Client: The target is an NlpC/P60 domain-containing protein from Pseudovibrio: MQQSPHTLLREAHSWVGTPYQHQTTTKGAGCDCLGFIRGLYRFLHHTEPPVPTSYAPEWAELKGEDQLLNAAHQYLHEMQGPLQKPKPAEVILFRWAPQVPCKHLGFMTSKDRFIHAYEAVGVVESPLVPMWRNKIAGRFSFFSSE

The starting antibody Fv, numbered sequentially along each chain, is: VH: QVQLQESGPGLVKPSETLSLTCTVSGFSVSRNTLHWVRQAPGKGLEWLGVIYLSEYTYYNTPFTSRLTISVDTSKNQFSLKLSSVTAADTAVYYCARRIGLALAHWGQGTLVTVSS VL: EIVLTQSPDFQSVTPKEKVTITCRASQSVFTKLHWYQQKPDQSPKLLIKHASTLQSGIPSRFSGSGSGTDFTLTINSLEAEDAATYYCQQARKDPTTFGQGTKLEIK

Co-folded model of the target and the binder:
Amino acid sequence: MQQSPHTLLREAHSWVGTPYQHQTTTKGAGCDCLGFIRGLYRFLHHTEPPVPTSYAPEWAELKGEDQLLNAAHQYLHEMQGPLQKPKPAEVILFRWAPQVPCKHLGFMTSKDRFIHAYEAVGVVESPLVPMWRNKIAGRFSFFSSE
Amino acid sequence: QVQLQESGPGLVKPSETLSLTCTVSGFSVSRNTLHWVRQAPGKGLEWLGVIYLSEYTYYNTPFTSRLTISVDTSKNQFSLKLSSVTAADTAVYYCARRIGLALAHWGQGTLVTVSS
Amino acid sequence: EIVLTQSPDFQSVTPKEKVTITCRASQSVFTKLHWYQQKPDQSPKLLIKHASTLQSGIPSRFSGSGSGTDFTLTINSLEAEDAATYYCQQARKDPTTFGQGTKLEIK
């Protein structure tokens, strides 16, 4: 019988409808894509991850650093296997083009659906269609990999 | 006030099952990540396993066939069972609560001696 | 499995001295490295989390540094109560592992 993180998945769904607000991480009141994932981290770990609370969208590109990917390595567990086949309860990172830093995050709710906060919409659950699936640059988990 | 307290028999016979319970207060076992760690006399710390949110377990490789971690949510407790014990399993056993990725809260430990 | 090797295994130290303990990981753990203090007959106590963040209630004479594979715990101006065994722990991947320990004694 496979173990499943039902409690974490329910928490992620409870964020749906949270308005988008840059550099915030408050369920129901506002969050951005990182703020949503920080909310799940806080739910599971009972503390804030030690990340900057202030950032601009261009900051990683200006310094030649992939700060979202680096933070994911620091605070989550990298998953093995094909990037385009994520599993439920994984955190996925997106980059819009090769050679650019990751700029977006989501949380997988099934093999084909994910929750993310995105501008003008807020926190929504979206199908992982090719437009999204082809931009996955990292797969991570809050739980230890196998 | 966060507290963890280990309890169980201090003496276990070889080949039997070691059974310990960690009673917690100040937080819910179902909302936390909880660990068992042991320390043989005069030795270092040895990680045994973890349970996440009362739903998902991971055991250290040497123990995968002998170790069970389980939760009783109604009593706010989690438990360790280690089967087929030998003298090598004599140790102080600790339960611990993880905050972030660090073990921030520890029980006081309980010594279990495996002896005929 | 990620192996952590501490150095030294044992050190006899004088009060008010600066003490440095190192922890080396067999592969990068980023900053997922924590330090614990264990006094005789006591449970371990978290000192430093995430390589360099001081745990609440821990004296400021303790500090941590490092990332990747090489980490350091520093005690500035050692006090007698700091006589203990110190452990590093990596939390990059399960099974999480501890270093073998560094015992500090007061001369």
């Amino acid at each position: 019988m496979q173990q499943s993180p039902h409690t974490l998945l329910r928490e992620a769904h409870s964020w749906v409808g949270t308005p988008y607000q840059h550099q915030t991480t408050t369920k129901g009141a506002g969050c951005d894509c990182l703020g949503f994932i920080r909310g799940l981290y806080r739910f599971l770990h009972h503390t804030e991850p030690p990340v900057p609370t202030s950032y601009a969208p261009e900051w990683a590109e200006l310094k030649g650093e992939d700060q979202l990917l680096n933070a994911a390595h620091q605070y989550l567990h990298e998953m093995q296997g094909p990037l385009q086949k994520p599993k439920p309860a994984e955190v996925i990172l997106f980059r819009w083009a090769p050679q650019v830093p990751c700029k977006h995050l989501g949380f997988m709710t099934s093999k084909d659906r994910f929750i993310h906060a995105y501008e003008a919409v807020g926190v929504v659950e979206s199908p992982l269609v090719p437009m999204w699936r082809n931009k996955i640059a990292g797969r991570f988990s809050f739980f230890s990999s196998e | 006030q966060v507290q963890l307290q280990e309890s169980g028999p201090g003496l276990v016979k070889p080949s039997e099952t070691l059974s310990l319970t960690c009673t917690v207060s100040g937080f819910s076992v179902s909302r936390n990540t909880l660990h068992w760690v042991r320390q043989a006399p005069g030795k270092g710390l040895e990680w045994l396993g973890v349970i996440y949110l009362s739903e998902y377990t991971y055991y250290n490789t040497p123990f995968t066939s002998r170790l069970t971690i389980s939760v009783d949510t109604s009593k706010n407790q989690f438990s360790l069972k280690l089967s087929s014990v030998t003298a090598a399993d004599t140790a102080v056993y600790y339960c611990a609560r993880r905050i972030g990725l660090a073990l921030a809260h520890w029980g006081q430990g309980t010594l279990v001696t495996v002896s005929s | 499995e990620i192996v952590l090797t501490q150095s030294p295994d044992f050190q006899s130290v004088t009060p008010k001295e600066k003490v440095t303990i190192t922890c080396r990981a067999s592969q990068s753990v980023f900053t997922k490295l924590h330090w614990y203090q264990q006094k005789p007959d006591q449970s371990p106590k978290l000192l430093i989390k995430h390589a360099s963040t001081l745990q609440s209630g821990i004296p400021s004479r303790f500090s941590g540094s490092g990332s990747g594979t090489d980490f350091t715990l520093t005690i500035n101006s050692l006090e007698a109560e700091d006589a203990a065994t110190y452990y590093c722990q990596q939390a990059r991947k399960d099974p999480t592992t501890f270093g073998q320990g560094t015992k500090l004694e007061i001369k």

Consultant: All structures and outcomes here are computed predictions rather than measurements, so real binding may differ.

Client: What happens with heavy-chain R31->N/E55->G/L101->P plus light-chain T31->D?

Consultant: That mutant scores far below the starting design, which remains our reference. Heavy-chain R31 had rested against target F43 and hydrogen-bonded to its backbone, while heavy-chain E55 bonded to target H6 and T7. The other two positions hardly met the target. Losing those bonds may matter, but the mutant has no reliable bound structure, and no single mutation can be blamed.

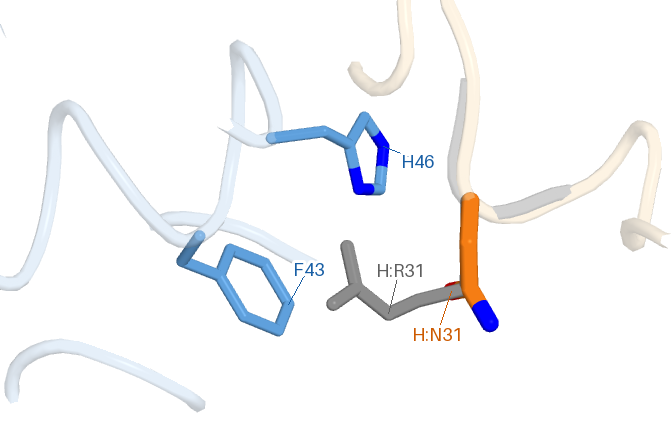
Heavy-chain R31->N overlaid on the reference pose near target F43 and H46, with the old side chain gray, the new one orange and target residues blue. Here and below, any dashes link polar atoms that lie close in one sampled model; the discussion ignores those that don't recur across predictions.

Client: And heavy-chain T33->I/R98->T with light-chain K32->T/H50->L?

Consultant: A large predicted loss. Of the original residues, only light-chain K32 is well engaged, bonding to the backbone of target H73 and L76 and lying against Q74 and Y75. Threonine is probably too short to do that, though the other mutations may contribute.

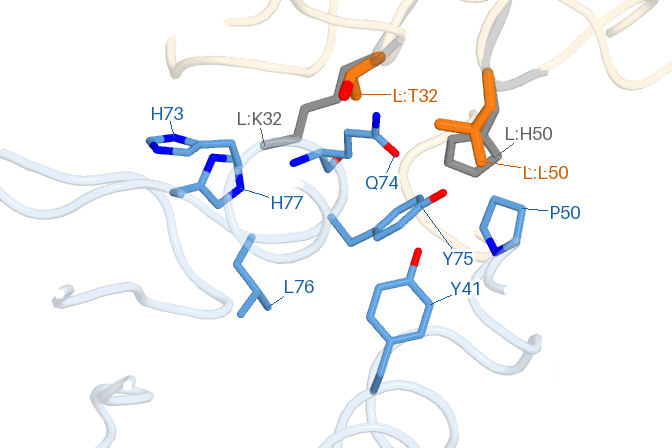
Light-chain K32->T/H50->L overlaid on the reference pose near target Y41 and H73 through H77.

Client: What about heavy-chain Y52->K alone?

Consultant: It is computed to be strongly unfavorable. This CDR-H2 tyrosine sits against target F143. In this background, a flexible, charged lysine may be a poor substitute for the ring, but the model cannot place the mutant with confidence.

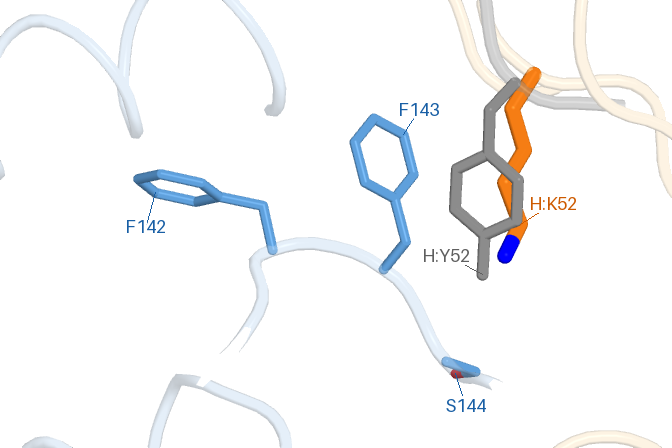
Heavy-chain Y52->K beside target F142, F143 and S144.

Client: How does heavy-chain E55->R fare?

Consultant: It is much less likely to bind, by the model. The CDR-H2 glutamate bonds to the backbone of target H6 and T7 and to the T7 side chain. These residues begin a helix, where exposed backbone NH groups suit a negative charge. Arginine's contacts are uncertain, but it presumably cannot cap the helix that way.

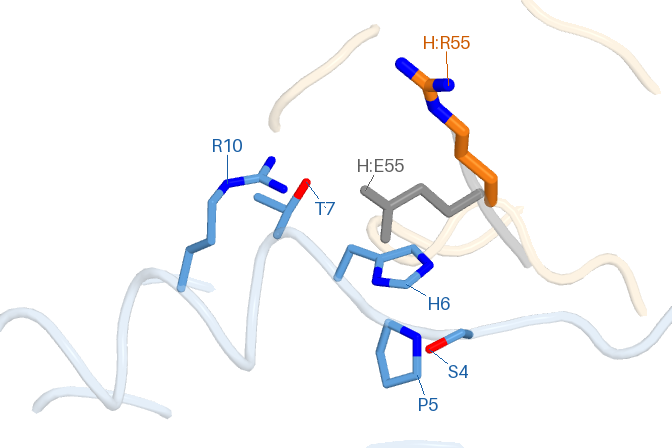
Heavy-chain E55->R overlaid on the reference pose near target H6, T7 and R10.

Client: Take heavy-chain T57->R/R98->G/L101->I with light-chain T31->D.

Consultant: Together they are predicted to be very harmful. Heavy-chain T57 had bonded to target Q3 through both backbone and side chain, while the others only grazed the target. Arginine might not fit there, or glycine might loosen CDR-H3, but without a dependable pose these are guesses.

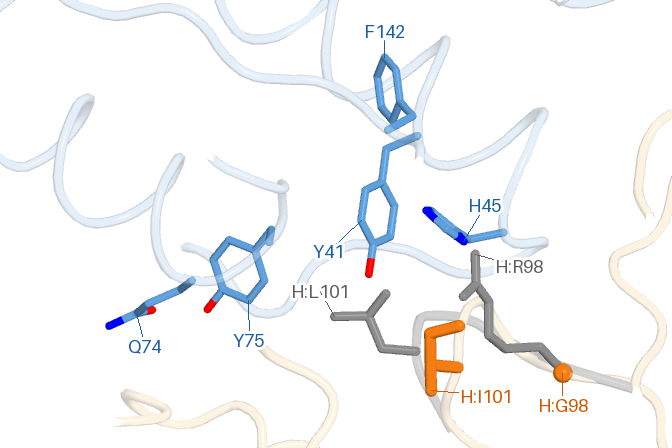
Heavy-chain R98->G/L101->I overlaid on the reference pose near target H45, Q74, Y75 and F142.

Client: What does light-chain D94->Y do?

Consultant: It scores far below the reference. The small CDR-L3 aspartate nestles against target S144, where a bulky ring may lack room. No clear binding mode emerges to test that reading.

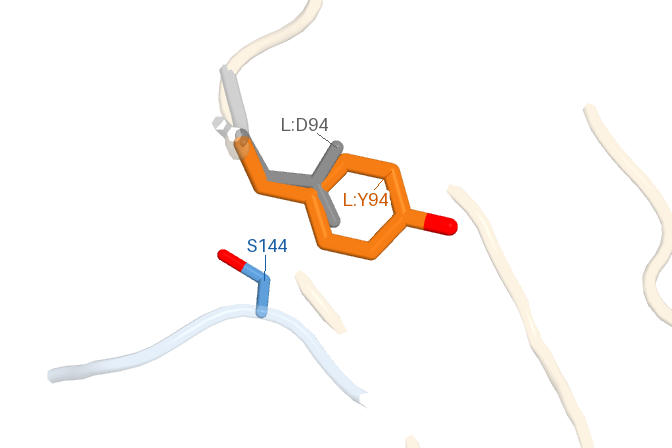
Light-chain D94->Y overlaid on the reference pose beside target S144.

Client: And heavy-chain Y56->I?

Consultant: A large predicted gain, making this the new reference. Tyrosine lay against target Q3 and F143. Isoleucine keeps F143 and meets target S4 and P5, suggesting that a compact, branched hydrophobe fits better between these segments. Elsewhere, the light-chain T31 backbone gains a hydrogen bond to target Q74.

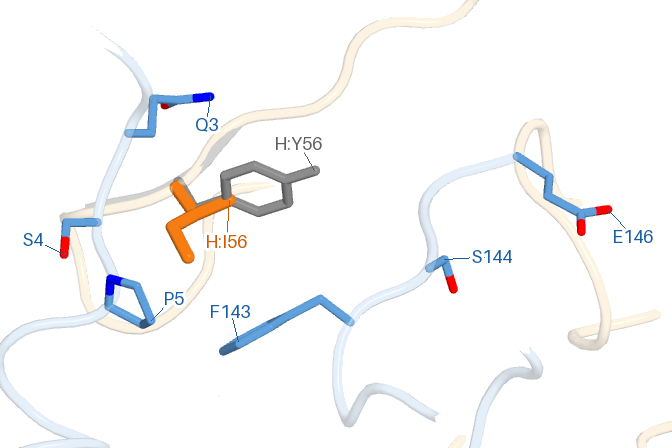
Heavy-chain Y56->I among target Q3, S4, P5 and F143.

Client: How about heavy-chain Y52->K with light-chain F30->Y/Q55->E/T96->Y?

Consultant: This mutant scores above the reference, and all four mutations carry forward. Heavy-chain K52 touches target F143 and bonds to the S144 backbone, as tyrosine does in this background. Light-chain Y30 still leans on target H73, adding a hydrogen bond to it and contact with Q74. Light-chain Y96 just brushes target S144, and light-chain E55 makes no consistent contact. Heavy-chain L101 and light-chain K32 also pick up target H77, and light-chain D94 bonds to target S144.

Since heavy-chain Y52->K alone is strongly unfavorable in the starting design, its effect appears to depend on its surroundings. The credit here belongs to the set.

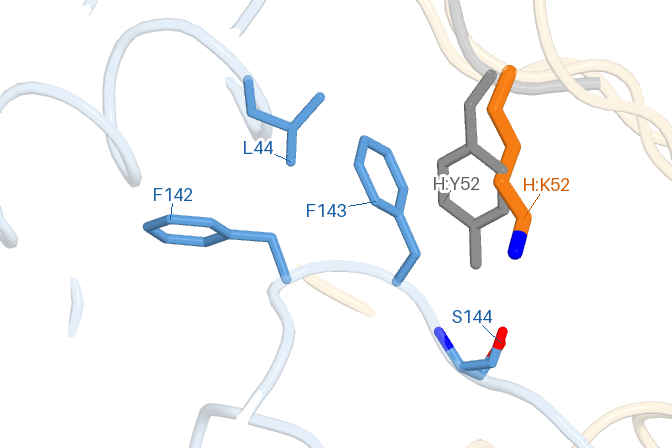
Heavy-chain Y52->K near target L44, F143 and S144.

Client: What comes of heavy-chain R98->Q?

Consultant: It is predicted to be helpful and joins the reference. The CDR-H3 arginine skimmed target H45 and S144, glutamine skims only H45, and light-chain D94 loses a backbone bond to target S145. These contacts do not explain the gain.

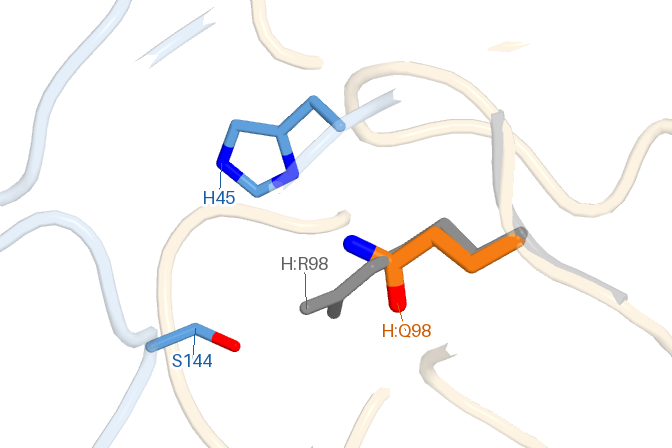
Heavy-chain R98->Q near target H45 and S144.

Client: And light-chain K32->V?

Consultant: The model makes it far less likely to bind. The CDR-L1 lysine reaches the backbone of target H73 and L76 while lying along Q74 and H77. The mutant's pose is unresolved, but valine, like threonine earlier, lacks the length and charged tip that those backbone carbonyls seem to favor.

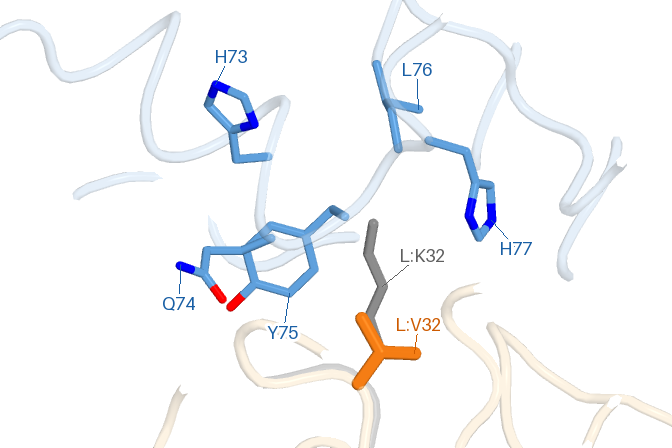
Light-chain K32->V overlaid on the reference pose beside target H73 through H77.

Client: What about heavy-chain N32->L?

Consultant: It scores about level with the reference and is not kept. Leucine gives up asparagine's hydrogen bond to target H46 but stays against the ring. Heavy-chain F27 gains contact with that histidine as heavy-chain I99 loses it. The bond seems dispensable while packing remains.

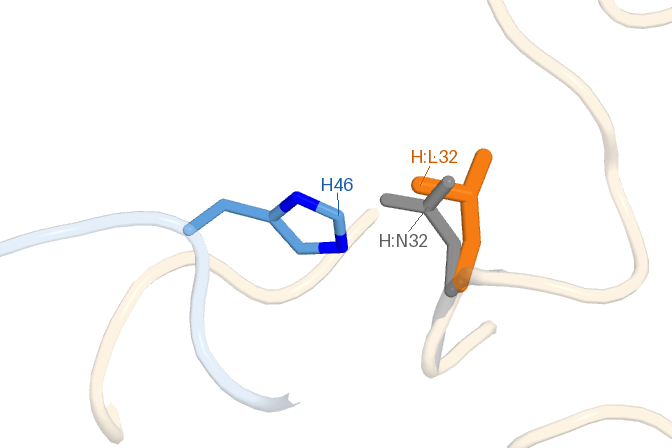
Heavy-chain N32->L beside target H46.

Client: Consider heavy-chain I99->S with light-chain H50->V/R92->L/K93->N.

Consultant: That is computed to be highly unfavorable. Heavy-chain I99 had covered target H46 and T47, light-chain H50 met target Y75, and the light-chain R92 backbone bonded to target H77. Light-chain K93 was peripheral. Smaller side chains may give up useful packing, but no trustworthy complex is predicted and the effects cannot be separated.

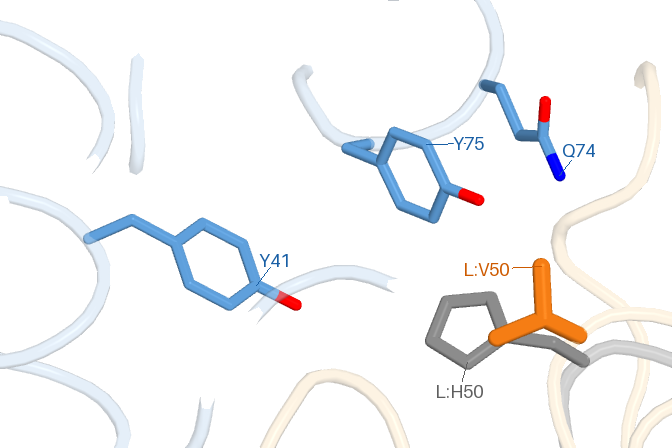
Light-chain H50->V near target Y41, Q74 and Y75.

Client: How does heavy-chain E55->G do by itself?

Consultant: It brings a large predicted loss. Glutamate fits against target P5, H6 and T7 and bonds to the start of that helix, whereas glycine has no side chain to offer and leaves the pose uncertain. Alongside the arginine result, this points to the carboxylate as an anchor.

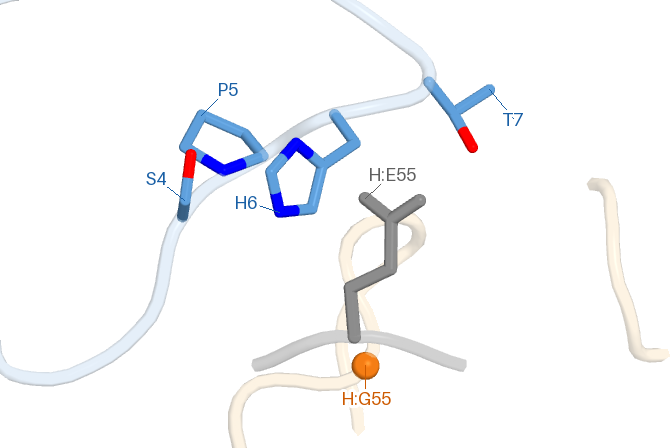
Heavy-chain E55->G overlaid on the reference pose near target P5, H6 and T7.

Client: And heavy-chain R31->A?

Consultant: It is predicted to be harmless but no better, so arginine stays. Alanine loses the packing and hydrogen bond with target F43, yet its backbone still bonds to target H46. New bonds from heavy-chain Y58 to target E146 and light-chain D94 to target S145 may compensate, although contacts with target P5 and Q3 also drop away.

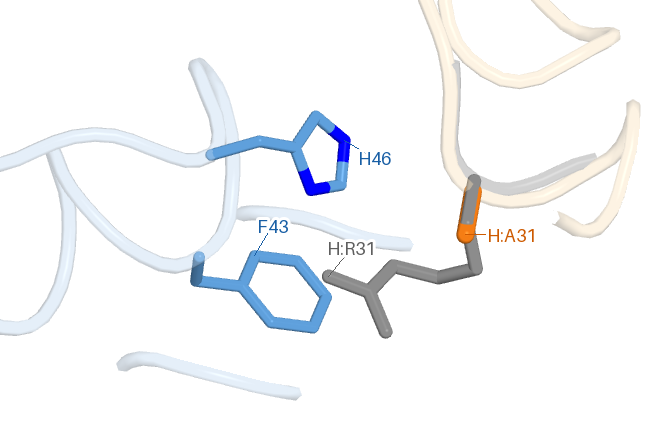
Heavy-chain R31->A beside target F43 and H46.

Client: What of heavy-chain T57->A/L101->I with light-chain Y30->H/K93->D?

Consultant: It scores far below the reference. Heavy-chain T57 loses the hydroxyl that bonded to target Q3. The mutations could also disturb heavy-chain L101's fit against target H77 and light-chain Y30's against target H73 and Q74, while light-chain D93 might repel target E146. With no settled pose, the cause stays open.

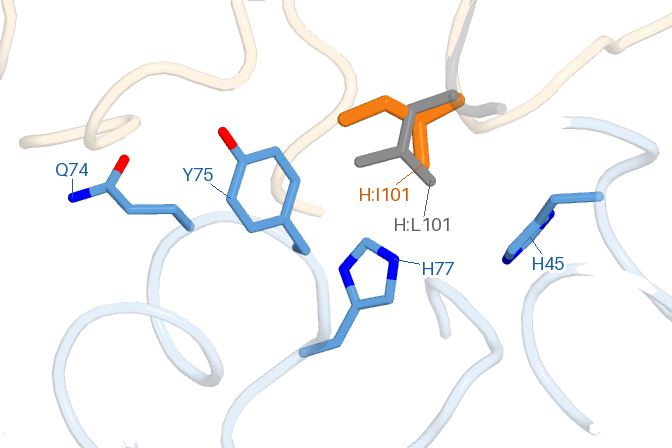
Heavy-chain L101->I overlaid on the reference pose near target H45, Y75 and H77.

Client: And heavy-chain G100->S?

Consultant: A predicted loss, so glycine stays. Serine preserves this CDR-H3 position's backbone bonds to target H45 and adds a bond to target Y41. The light chain also gains contacts with target Y75 and S145. The contacts do not account for the decline, so an extra hydrogen bond is no guarantee of improvement.

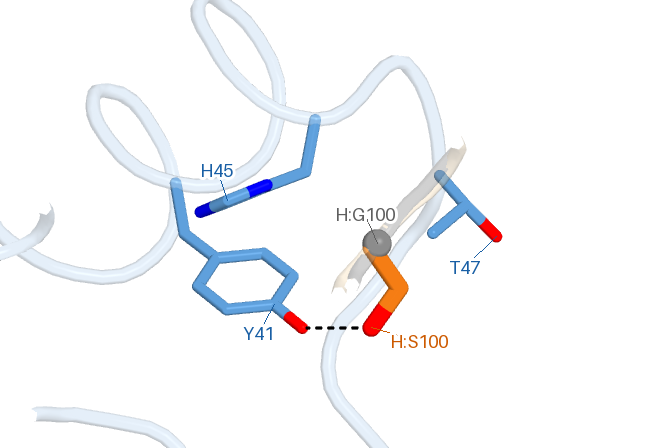
Heavy-chain G100->S near target Y41, H45 and T47.

Client: Which design comes out best overall?

Consultant: The one with heavy-chain Y52->K/Y56->I/R98->Q and light-chain F30->Y/Q55->E/T96->Y. It scores far above the start and has a confidently predicted interface: VH: QVQLQESGPGLVKPSETLSLTCTVSGFSVSRNTLHWVRQAPGKGLEWLGVIKLSEITYYNTPFTSRLTISVDTSKNQFSLKLSSVTAADTAVYYCARQIGLALAHWGQGTLVTVSS VL: EIVLTQSPDFQSVTPKEKVTITCRASQSVYTKLHWYQQKPDQSPKLLIKHASTLESGIPSRFSGSGSGTDFTLTINSLEAEDAATYYCQQARKDPYTFGQGTKLEIK

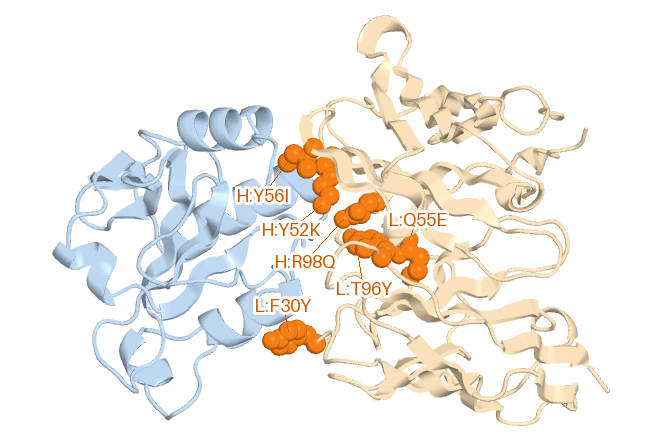
The final complex, with the target pale blue, the binder pale orange and side chains that differ from the start as orange spheres.

Client: So what does this target want from a binder?

Consultant: The predictions favor charged side chains that reach its backbone: glutamate at heavy-chain 55 for target H6 and T7, and lysine at light-chain 32 for target H73 and L76. They prefer isoleucine to tyrosine at heavy-chain 56 against target P5 and F143, glycine at heavy-chain 100 beside target H45, and glutamine over arginine at heavy-chain 98. Light-chain Y30 and heavy-chain K52 are supported only as part of a combination, while heavy-chain 31 and 32 tolerate alanine and leucine respectively.

By the model, the things to avoid are removing either charged anchor, putting a bulky ring at light-chain 94 beside target S144, and assuming that lysine at heavy-chain 52 suits every background.